Side-chain swaps in a minibinder against a bacterial nuclear transport factor 2 family protein

The starting design is a 92-residue minibinder that rests two of its helices against a bacterial protein of the nuclear transport factor 2 family.

Target sequence, possibly one domain of the protein: MILRDWVNSLFAAIDRQDAAAFAAFLAEDARFAFGNLPAVAGRDAIREFVAGFFASIRAVSHSVPDAWQSGDALTCRGEVTYTRHDGSTLTVPFANVLLMAGDRVRDYRIYADTSALYAAQ

Starting binder: NEEEEEEEEEEEEDEEELREKLKKLAKILRKVNNLLNSPAFEGGDEEVFEEAVKELKKFRRVVKELKPVSSEYYSFYKYILEYLEEEIEERQ

In silico complex, binder last:
């Protein structure tokens, strides 16, 4: 699979908030780390966490201009824009380091500071 | 080594406790979000509003229980909780 096509497919699933489609990219025993949060272990547990996060926002959209793969390590970077339920937005830079097992992600690590997303107004 | 086995068992129990609390939080959060985005809630339906408040109270309780289990997840979900509490106040 061409790297850019794979990355585009991954973020298309995320940007349409499809937790099941996102989880299909994961190995059954995958680990998932969102920012400073301790890892969530297991495809089903990750799907539930991600579905909860998607439910807490109105929309998410990624711009991912850069991606590389060296061995089983796939990295990508860009910006993510979250739309809150009131229609306001937050755009932050992000980077992912994904450790692959074949076509599936066994370790999904997200580097982004989303602390302002839920700041009280 | 019996001390090493006990430490490994405690770590497994702590991870399972975290997983169980995250699972509860995910379920409640989905229900609250569905209620808040429903046409009935937007139109001021009192029963839907009361259900959303009830579910948010459950969410708050589990978030508090999360604090001794994981300070990181507590902080993450506390921000979400505060946002949702504000949303409900603004939609009254």
């Amino acid at each position: 699979m061409i790297l850019r096509d794979w990355v585009n497919s991954l973020f298309a699933a995320i940007d349409r908030q499809d937790a099941a489609a996102f989880a299909a990219f994961l190995a059954e025993d995958a680990r998932f780390a969102f920012g400073n949060l301790p890892a969530v272990a297991g495809r089903d547990a990750i799907r539930e966490f991600v579905a909860g996060f998607f439910a807490s926002i109105r929309a998410v959209s990624h711009s991912v201009p850069d991606a590389w793969q060296s061995g089983d390590a796939l990295t990508c970077r860009g910006e993510v824009t979250y739309t809150r339920h009131d229609g306001s937005t937050l755009t932050v830079p992000f980077a992912n380091v994904l450790l692959m097992a074949g076509d599936r992600v066994r370790d999904y690590r997200i580097y982004a500071d989303t602390s302002a997303l839920y700041a009280a107004q | 080594n019996e001390e090493e086995e006990e430490e490994e068992e405690e770590e497994e129990e702590d991870e399972e406790e975290l997983r169980e609390k995250l699972k509860k939080l995910a379920k409640i959060l989905r229900k609250v979000n569905n209620l808040l985005n429903s046409p009935a809630f937007e139109g001021g339906d009192e029963e839907v509003f009361e259900e959303a408040v009830k579910e948010l109270k459950k969410f708050r309780r589990v978030v508090k229980e999360l604090k001794p289990v994981s300070s990181e997840y507590y902080s993450f979900y506390k921000y979400i909780l505060e946002y949702l509490e504000e949303e409900i106040e603004e939609r009254q």

On binder helix 1, A26, L29, R30 and N33 follow a target helix from E48 to S56, and N33 also hydrogen-bonds to target H85. On binder helix 4, E72 touches target P38, while Y73 and F76 cover a nonpolar patch formed by target F34, L37, P38, F49 and F53. Farther along, binder Y79, I80 and Y83 gather around target Y118.

All structures and binding changes here come from computation, not from experiment. Each mutant is made from, and compared with, the best design so far, called the baseline. Swaps are always in the binder.

Mutant 1. With R30K, in helix 1, predicted binding is improved. The arginine lies against target A51, whereas the lysine forms a salt bridge with target E48. Both side chains are positive, so the benefit probably comes from where the charge is placed. Binder Y83 also gains a hydrogen bond to the backbone of target D86. K30 enters the baseline.

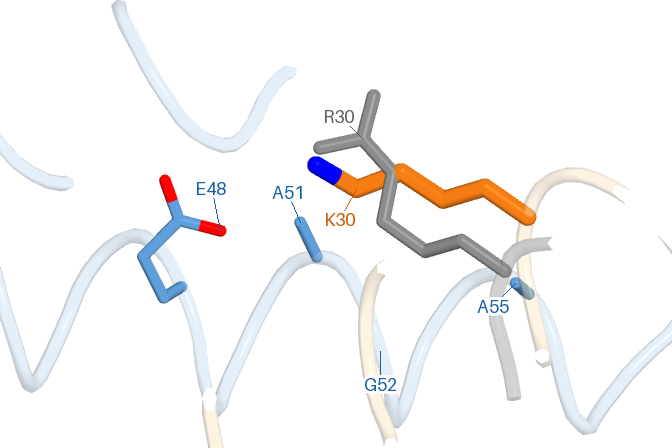
R30K near target E48 and A51, with the old side chain in gray, the new one in orange and target residues in blue. Dashes in these pictures mark polar contacts in a single prediction; some don't hold up in repeat predictions, and the text doesn't count them.

Mutant 2. E86A and E87D together, in helix 4, leave predicted binding essentially unchanged. Binder E86 only brushes target Q121, and binder E87 only brushes target H85 and D86. Neither replacement holds a contact, and the new hydrogen bond from binder Y83 disappears, apparently at little cost. The baseline stays as it is.

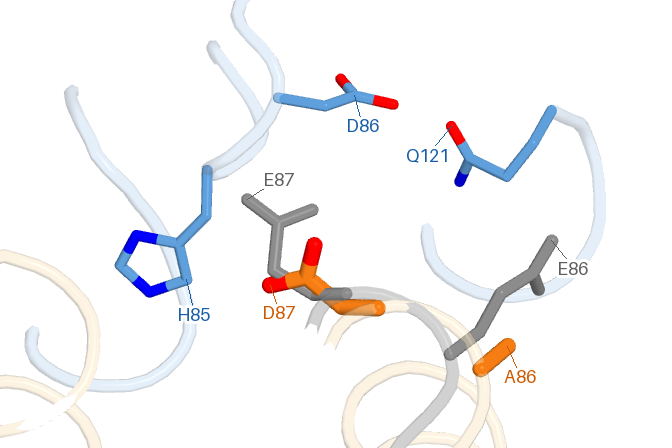
E86A and E87D near target H85, D86 and Q121.

Mutant 3. Y73H, in helix 4, is computed to be strongly unfavorable. The tyrosine lies against target L37, P38 and F49 and hydrogen-bonds to the backbone of P38. With histidine, the binder cannot be placed reliably. A smaller, more polar ring would probably cover this patch poorly and fall short of the backbone partner. Y73 stays.

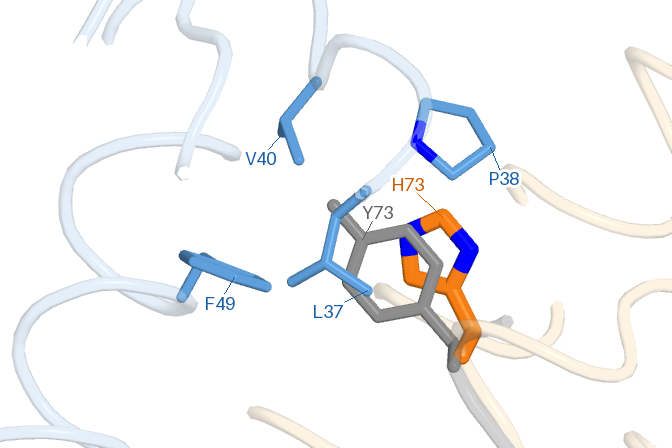
Y73H beside target L37, P38, V40 and F49.

Mutant 4. When E72Y and F76I are combined in helix 4, the modelled interface deteriorates sharply. In the baseline, binder E72 touches target P38, and binder F76 nestles among target F34, L37, F49 and F53. The mutant has no dependable bound arrangement. Either the added ring or the lost one could be responsible, and both swaps are dropped.

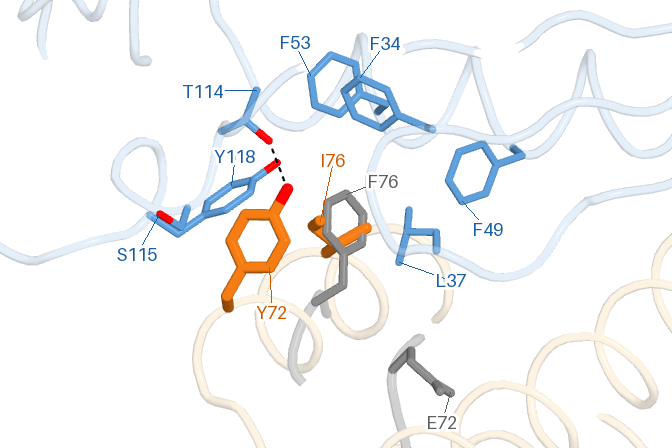
E72Y and F76I with target F34, L37, F49, F53 and Y118.

Mutant 5. L29V in helix 1, paired with E86Q in helix 4, is predicted to diminish binding. Valine still touches target G52, as leucine does, and the glutamine finds no steady partner. Elsewhere, binder F76 loses target F34, while binder Y83 trades target R84 and its bond to D86 for contact with H85. This mutant alone cannot separate the two swaps, and neither is kept.

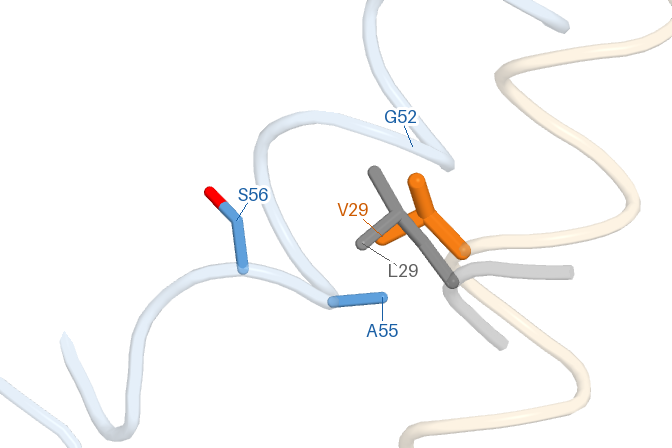
L29V facing target G52, A55 and S56.

Mutant 6. I80S, in helix 4, greatly reduces predicted binding. Isoleucine fits against target S56 and Y118, but serine hardly reaches them. A small polar group probably leaves a gap where nonpolar bulk had covered the target's tyrosine ring. I80 is retained.

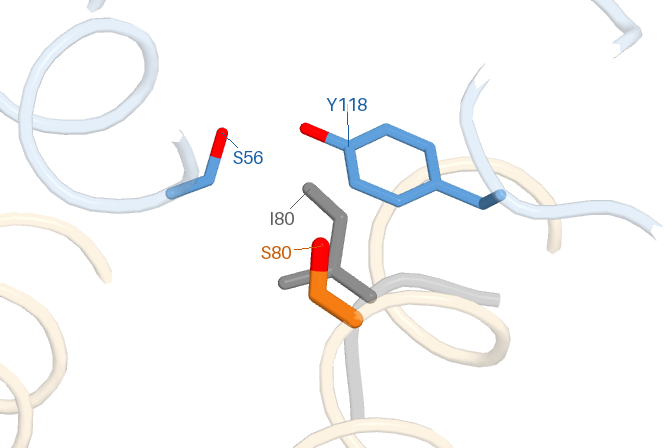
I80S beside target S56 and Y118.

Mutant 7. L29V on its own is inferior by the score, so this swap suffices for a setback like that of mutant 5. Here valine meets target A55 and S56 instead of G52, and binder N33 gains a hydrogen bond to the backbone of A55. In both valine mutants, binder Y83 loses target R84, which suggests that the shorter side chain subtly changes how the binder sits. Valine is also less suited to helices than leucine, which remains in the baseline.

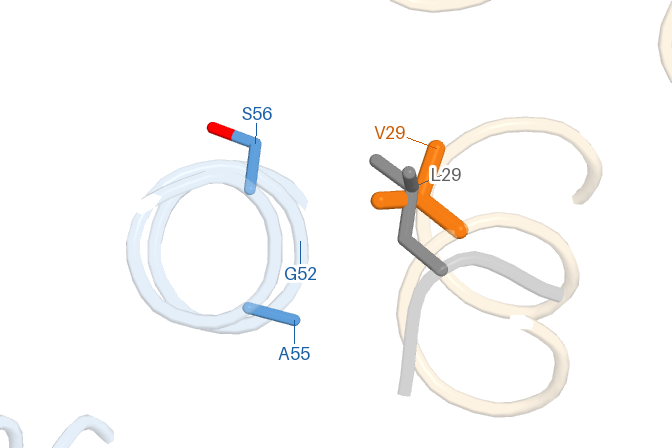
L29V alone, with target G52, A55 and S56.

Mutant 8. Y77I, in helix 4, is computed to be highly unfavorable. The tyrosine only grazes target F49, yet without it no trustworthy complex emerges. So light a contact does not explain the loss. The ring may support the binder's own fold or its neighboring interface residues, and it is kept.

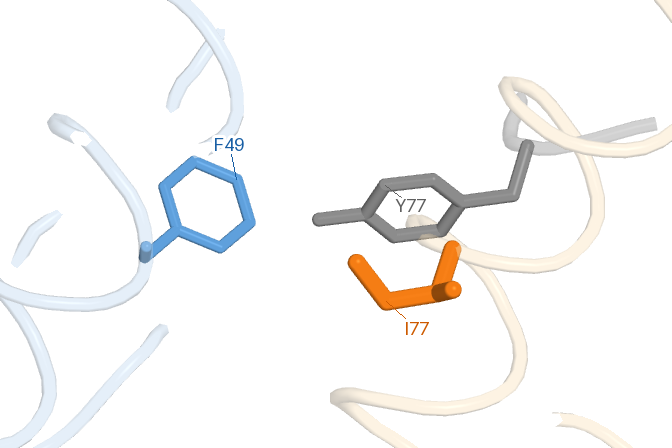
Y77I near target F49.

Mutant 9. With E87S, predicted binding is reduced. The glutamate lies at the fringe of target H85 and D86, and serine makes no lasting contact. Aspartate also makes none in mutant 2, without a penalty, so the contacts do not account for this result. The swap is set aside.

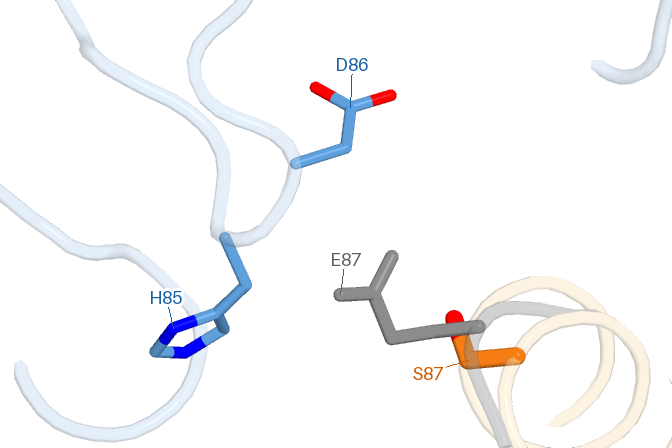
E87S near target H85 and D86.

Mutant 10. F76V makes the modelled interface deteriorate. Valine keeps target L37 and F49 and picks up Y118, but loses F34 and F53. The whole binder shifts: its L18 meets target P38 and its Y73 meets V40, while its R19, N33 and E72 lose packing contacts. The rearrangement apparently cannot make up for the missing ring, and F76 stays.

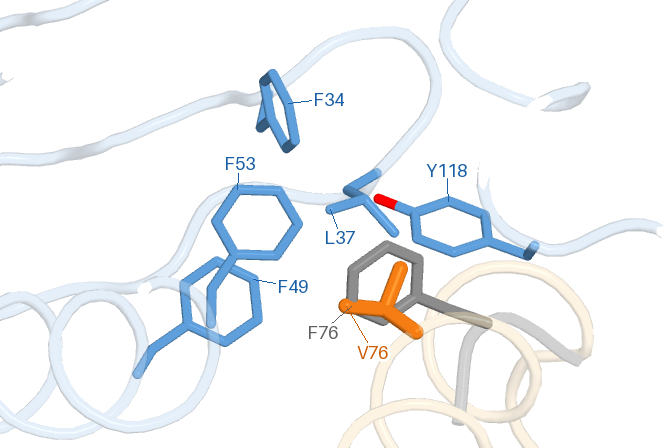
F76V among target F34, L37, F49, F53 and Y118.

Mutant 11. K30F is predicted to diminish binding severely. The salt bridge to target E48 is gone, and phenylalanine finds no stable contact in exchange. Arginine also lacks that bridge but is much less costly, so the position seems to prefer a flexible, positive side chain to a rigid, nonpolar one. K30 is retained.

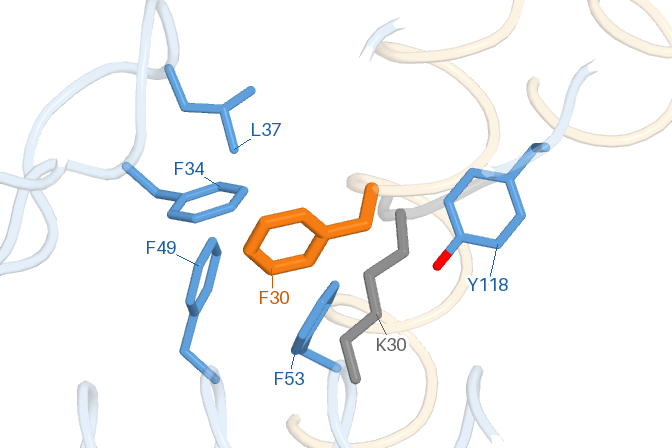
K30F, with the old binder laid onto the new pose and target F34, L37, F49, F53 and Y118 drawn.

Mutant 12. F76Y is about level with the baseline by the score. Tyrosine keeps target L37 and F49 but gives up F34 and F53, and binder Y83 loses its bond to target D86. Valine loses the same two phenylalanine partners and does worse, suggesting that an aromatic ring matters more than those particular contacts. With no gain, the baseline keeps F76.

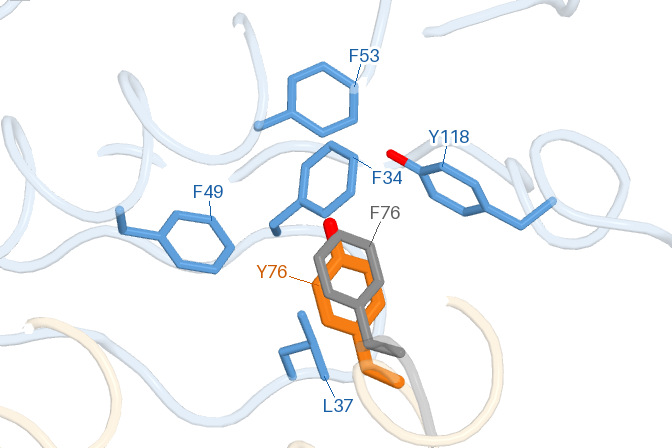
F76Y among target F34, L37, F49, F53 and Y118.

Mutant 13. After R91K, at the end of helix 4, predicted binding is much the same. The arginine sits close to target R58, a like charge, whereas lysine has no regular contact with the target. Any repulsion at this edge is probably minor. The swap is not adopted.

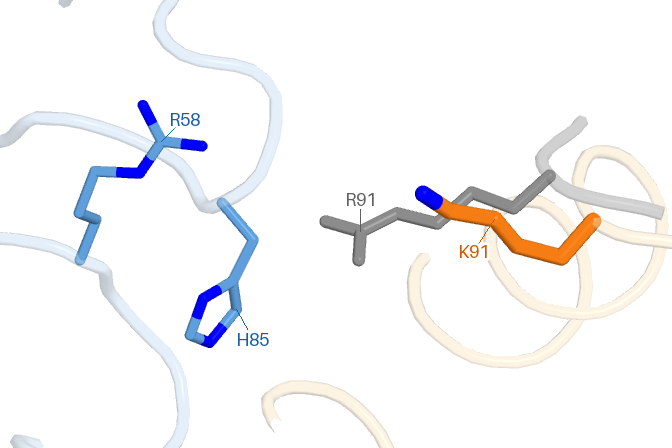
R91K near target R58 and H85.

Mutant 14. With A26Y, in helix 1, the modelled interface deteriorates badly. Alanine sits lightly against target E48 and G52, and with tyrosine the binder's placement becomes uncertain. Glycine has no side chain and lets helices approach closely, so there is probably no room here for a large ring. A26 stays.

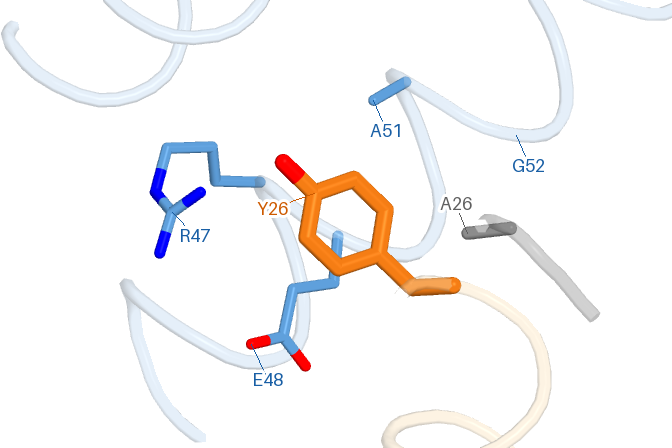
A26Y opposite target R47, E48, A51 and G52.

Mutant 15. F76M is far inferior by the score. Methionine holds target F49 and F53 but loses F34 and L37, and binder Y83 slips from target R84 to H85. A flexible nonpolar chain seems a poor substitute for a flat ring, although the contacts do not show why it fares worse than valine. F76 is again kept.

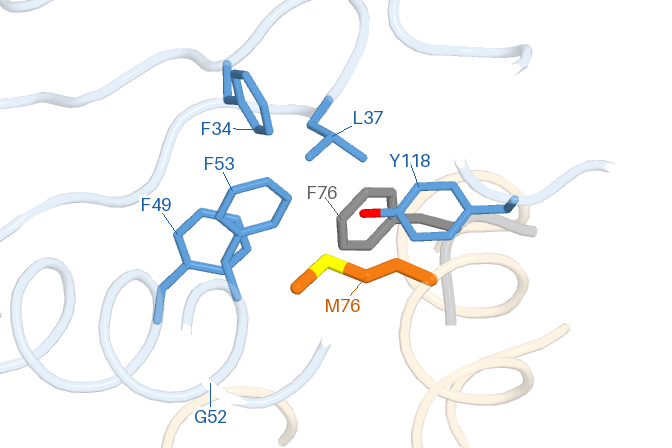
F76M among target F34, L37, F49, F53 and Y118.

Mutant 16. R19A, in helix 1, is predicted to boost binding. Arginine presses against target A45, which alanine scarcely touches. New contacts appear nearby, however: binder E15 meets target A41, and binder L22 meets target V40 and F49. Removing the long side chain plausibly lets this part of the helix settle closer. The bond from binder Y83 to target D86 is lost and again seems dispensable. A19 joins K30 in the baseline.

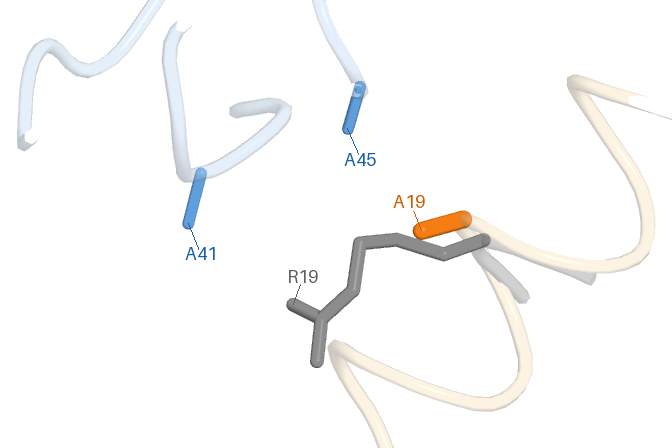
R19A beside target A41 and A45.

Mutant 17. L36G, in helix 1, is computed to be unfavorable. Leucine rests on target H85, and glycine has no side chain to do so. Binder N33 also stops packing against H85, and binder E15 and E87 lose target A41 and D86, respectively. Lost packing and a floppier helix may both contribute. L36 remains.

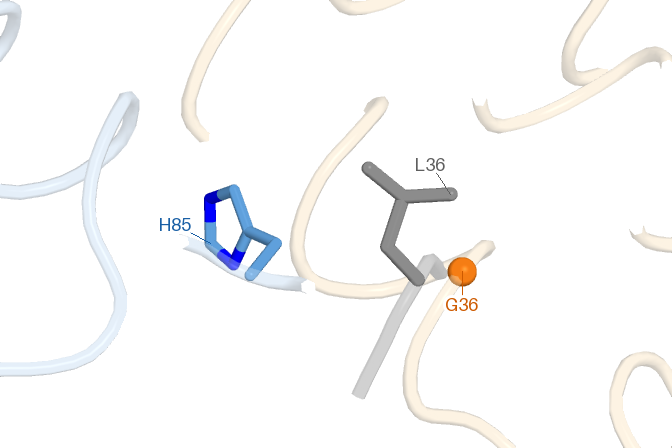
L36G beside target H85.

Mutant 18. E72F reduces predicted binding drastically. The glutamate's contact with target P38 gives way to a complex that cannot be modelled with confidence. A ring probably crowds this target loop. The tyrosine in mutant 4 may do likewise, so that loss cannot be assigned to F76I. E72 stays.

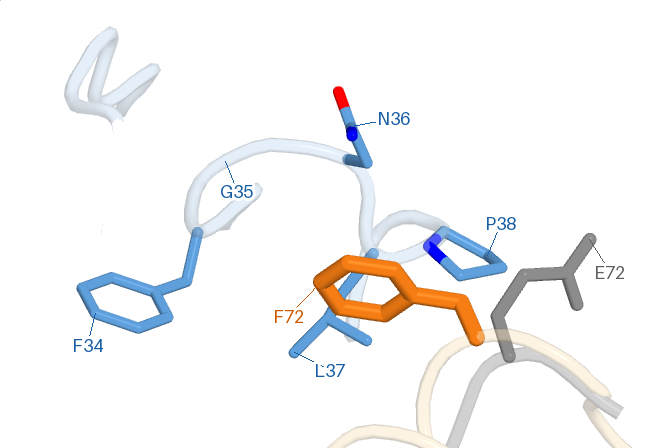
E72F, with the mutant laid onto the earlier design's pose, beside target F34, G35, N36, L37 and P38.

Mutant 19. With Y83F and E87V together, in helix 4, the modelled interface improves. Phenylalanine keeps the tyrosine's contacts with target R84 and Y118 and adds D86. Valine removes a negative charge that lay against target D86 and only skims H85 and D86, while binder L84 now packs against target H85. Better nonpolar packing and less repulsion are both plausible, but neither swap is tested alone, and removing the same charge with serine was unfavorable. Both swaps enter the baseline.

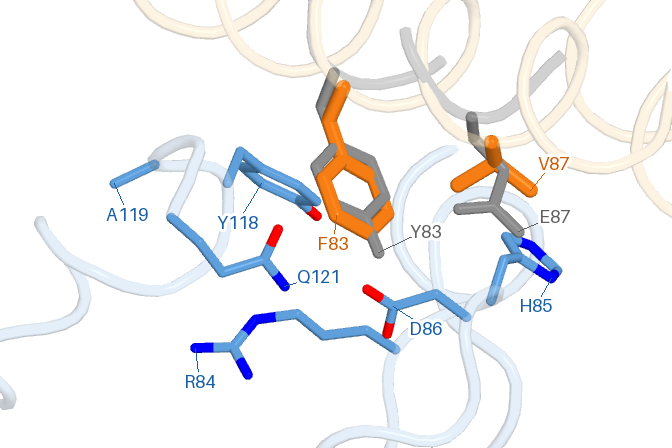
Y83F and E87V near target R84, H85, D86 and Y118.

The best design overall is mutant 19, which carries R19A, R30K, Y83F and E87V. It is far superior to the start by the score, and its interface is predicted with confidence. In this model, binder E15 forms a salt bridge with target R31, while the bridge from binder K30 to target E48 is no longer evident.

Final binder: NEEEEEEEEEEEEDEEELAEKLKKLAKILKKVNNLLNSPAFEGGDEEVFEEAVKELKKFRRVVKELKPVSSEYYSFYKYILEFLEEVIEERQ

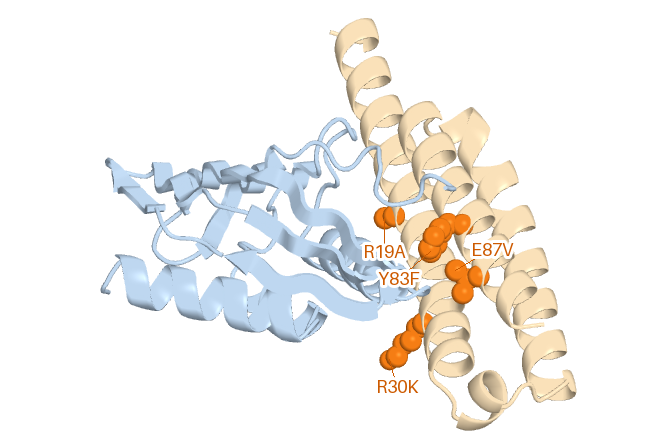
The final complex, with the target in pale blue, the binder in pale orange and side chains that differ from the start as orange spheres.

For this target, the predictions favor an aromatic center on binder helix 4. Tyrosine at 73 covers target L37, P38, V40 and F49 and bonds to the P38 backbone. Phenylalanine or tyrosine at 76 lies against target L37 and F49, with Y77 alongside and the nonpolar bulk of I80 against target S56 and Y118. Toward the end of that helix, binder F83 and V87 are favored as a pair near target R84, H85 and D86.

On helix 1, the predictions favor alanine at 19 and 26, leucine at 29 opposite target G52, lysine at 30, and leucine at 36 against target H85. They disfavor large rings at binder positions 26, 30 and 72, non-aromatic replacements at 76, histidine at 73, isoleucine at 77, smaller side chains at 29, 36 and 80, and serine at 87.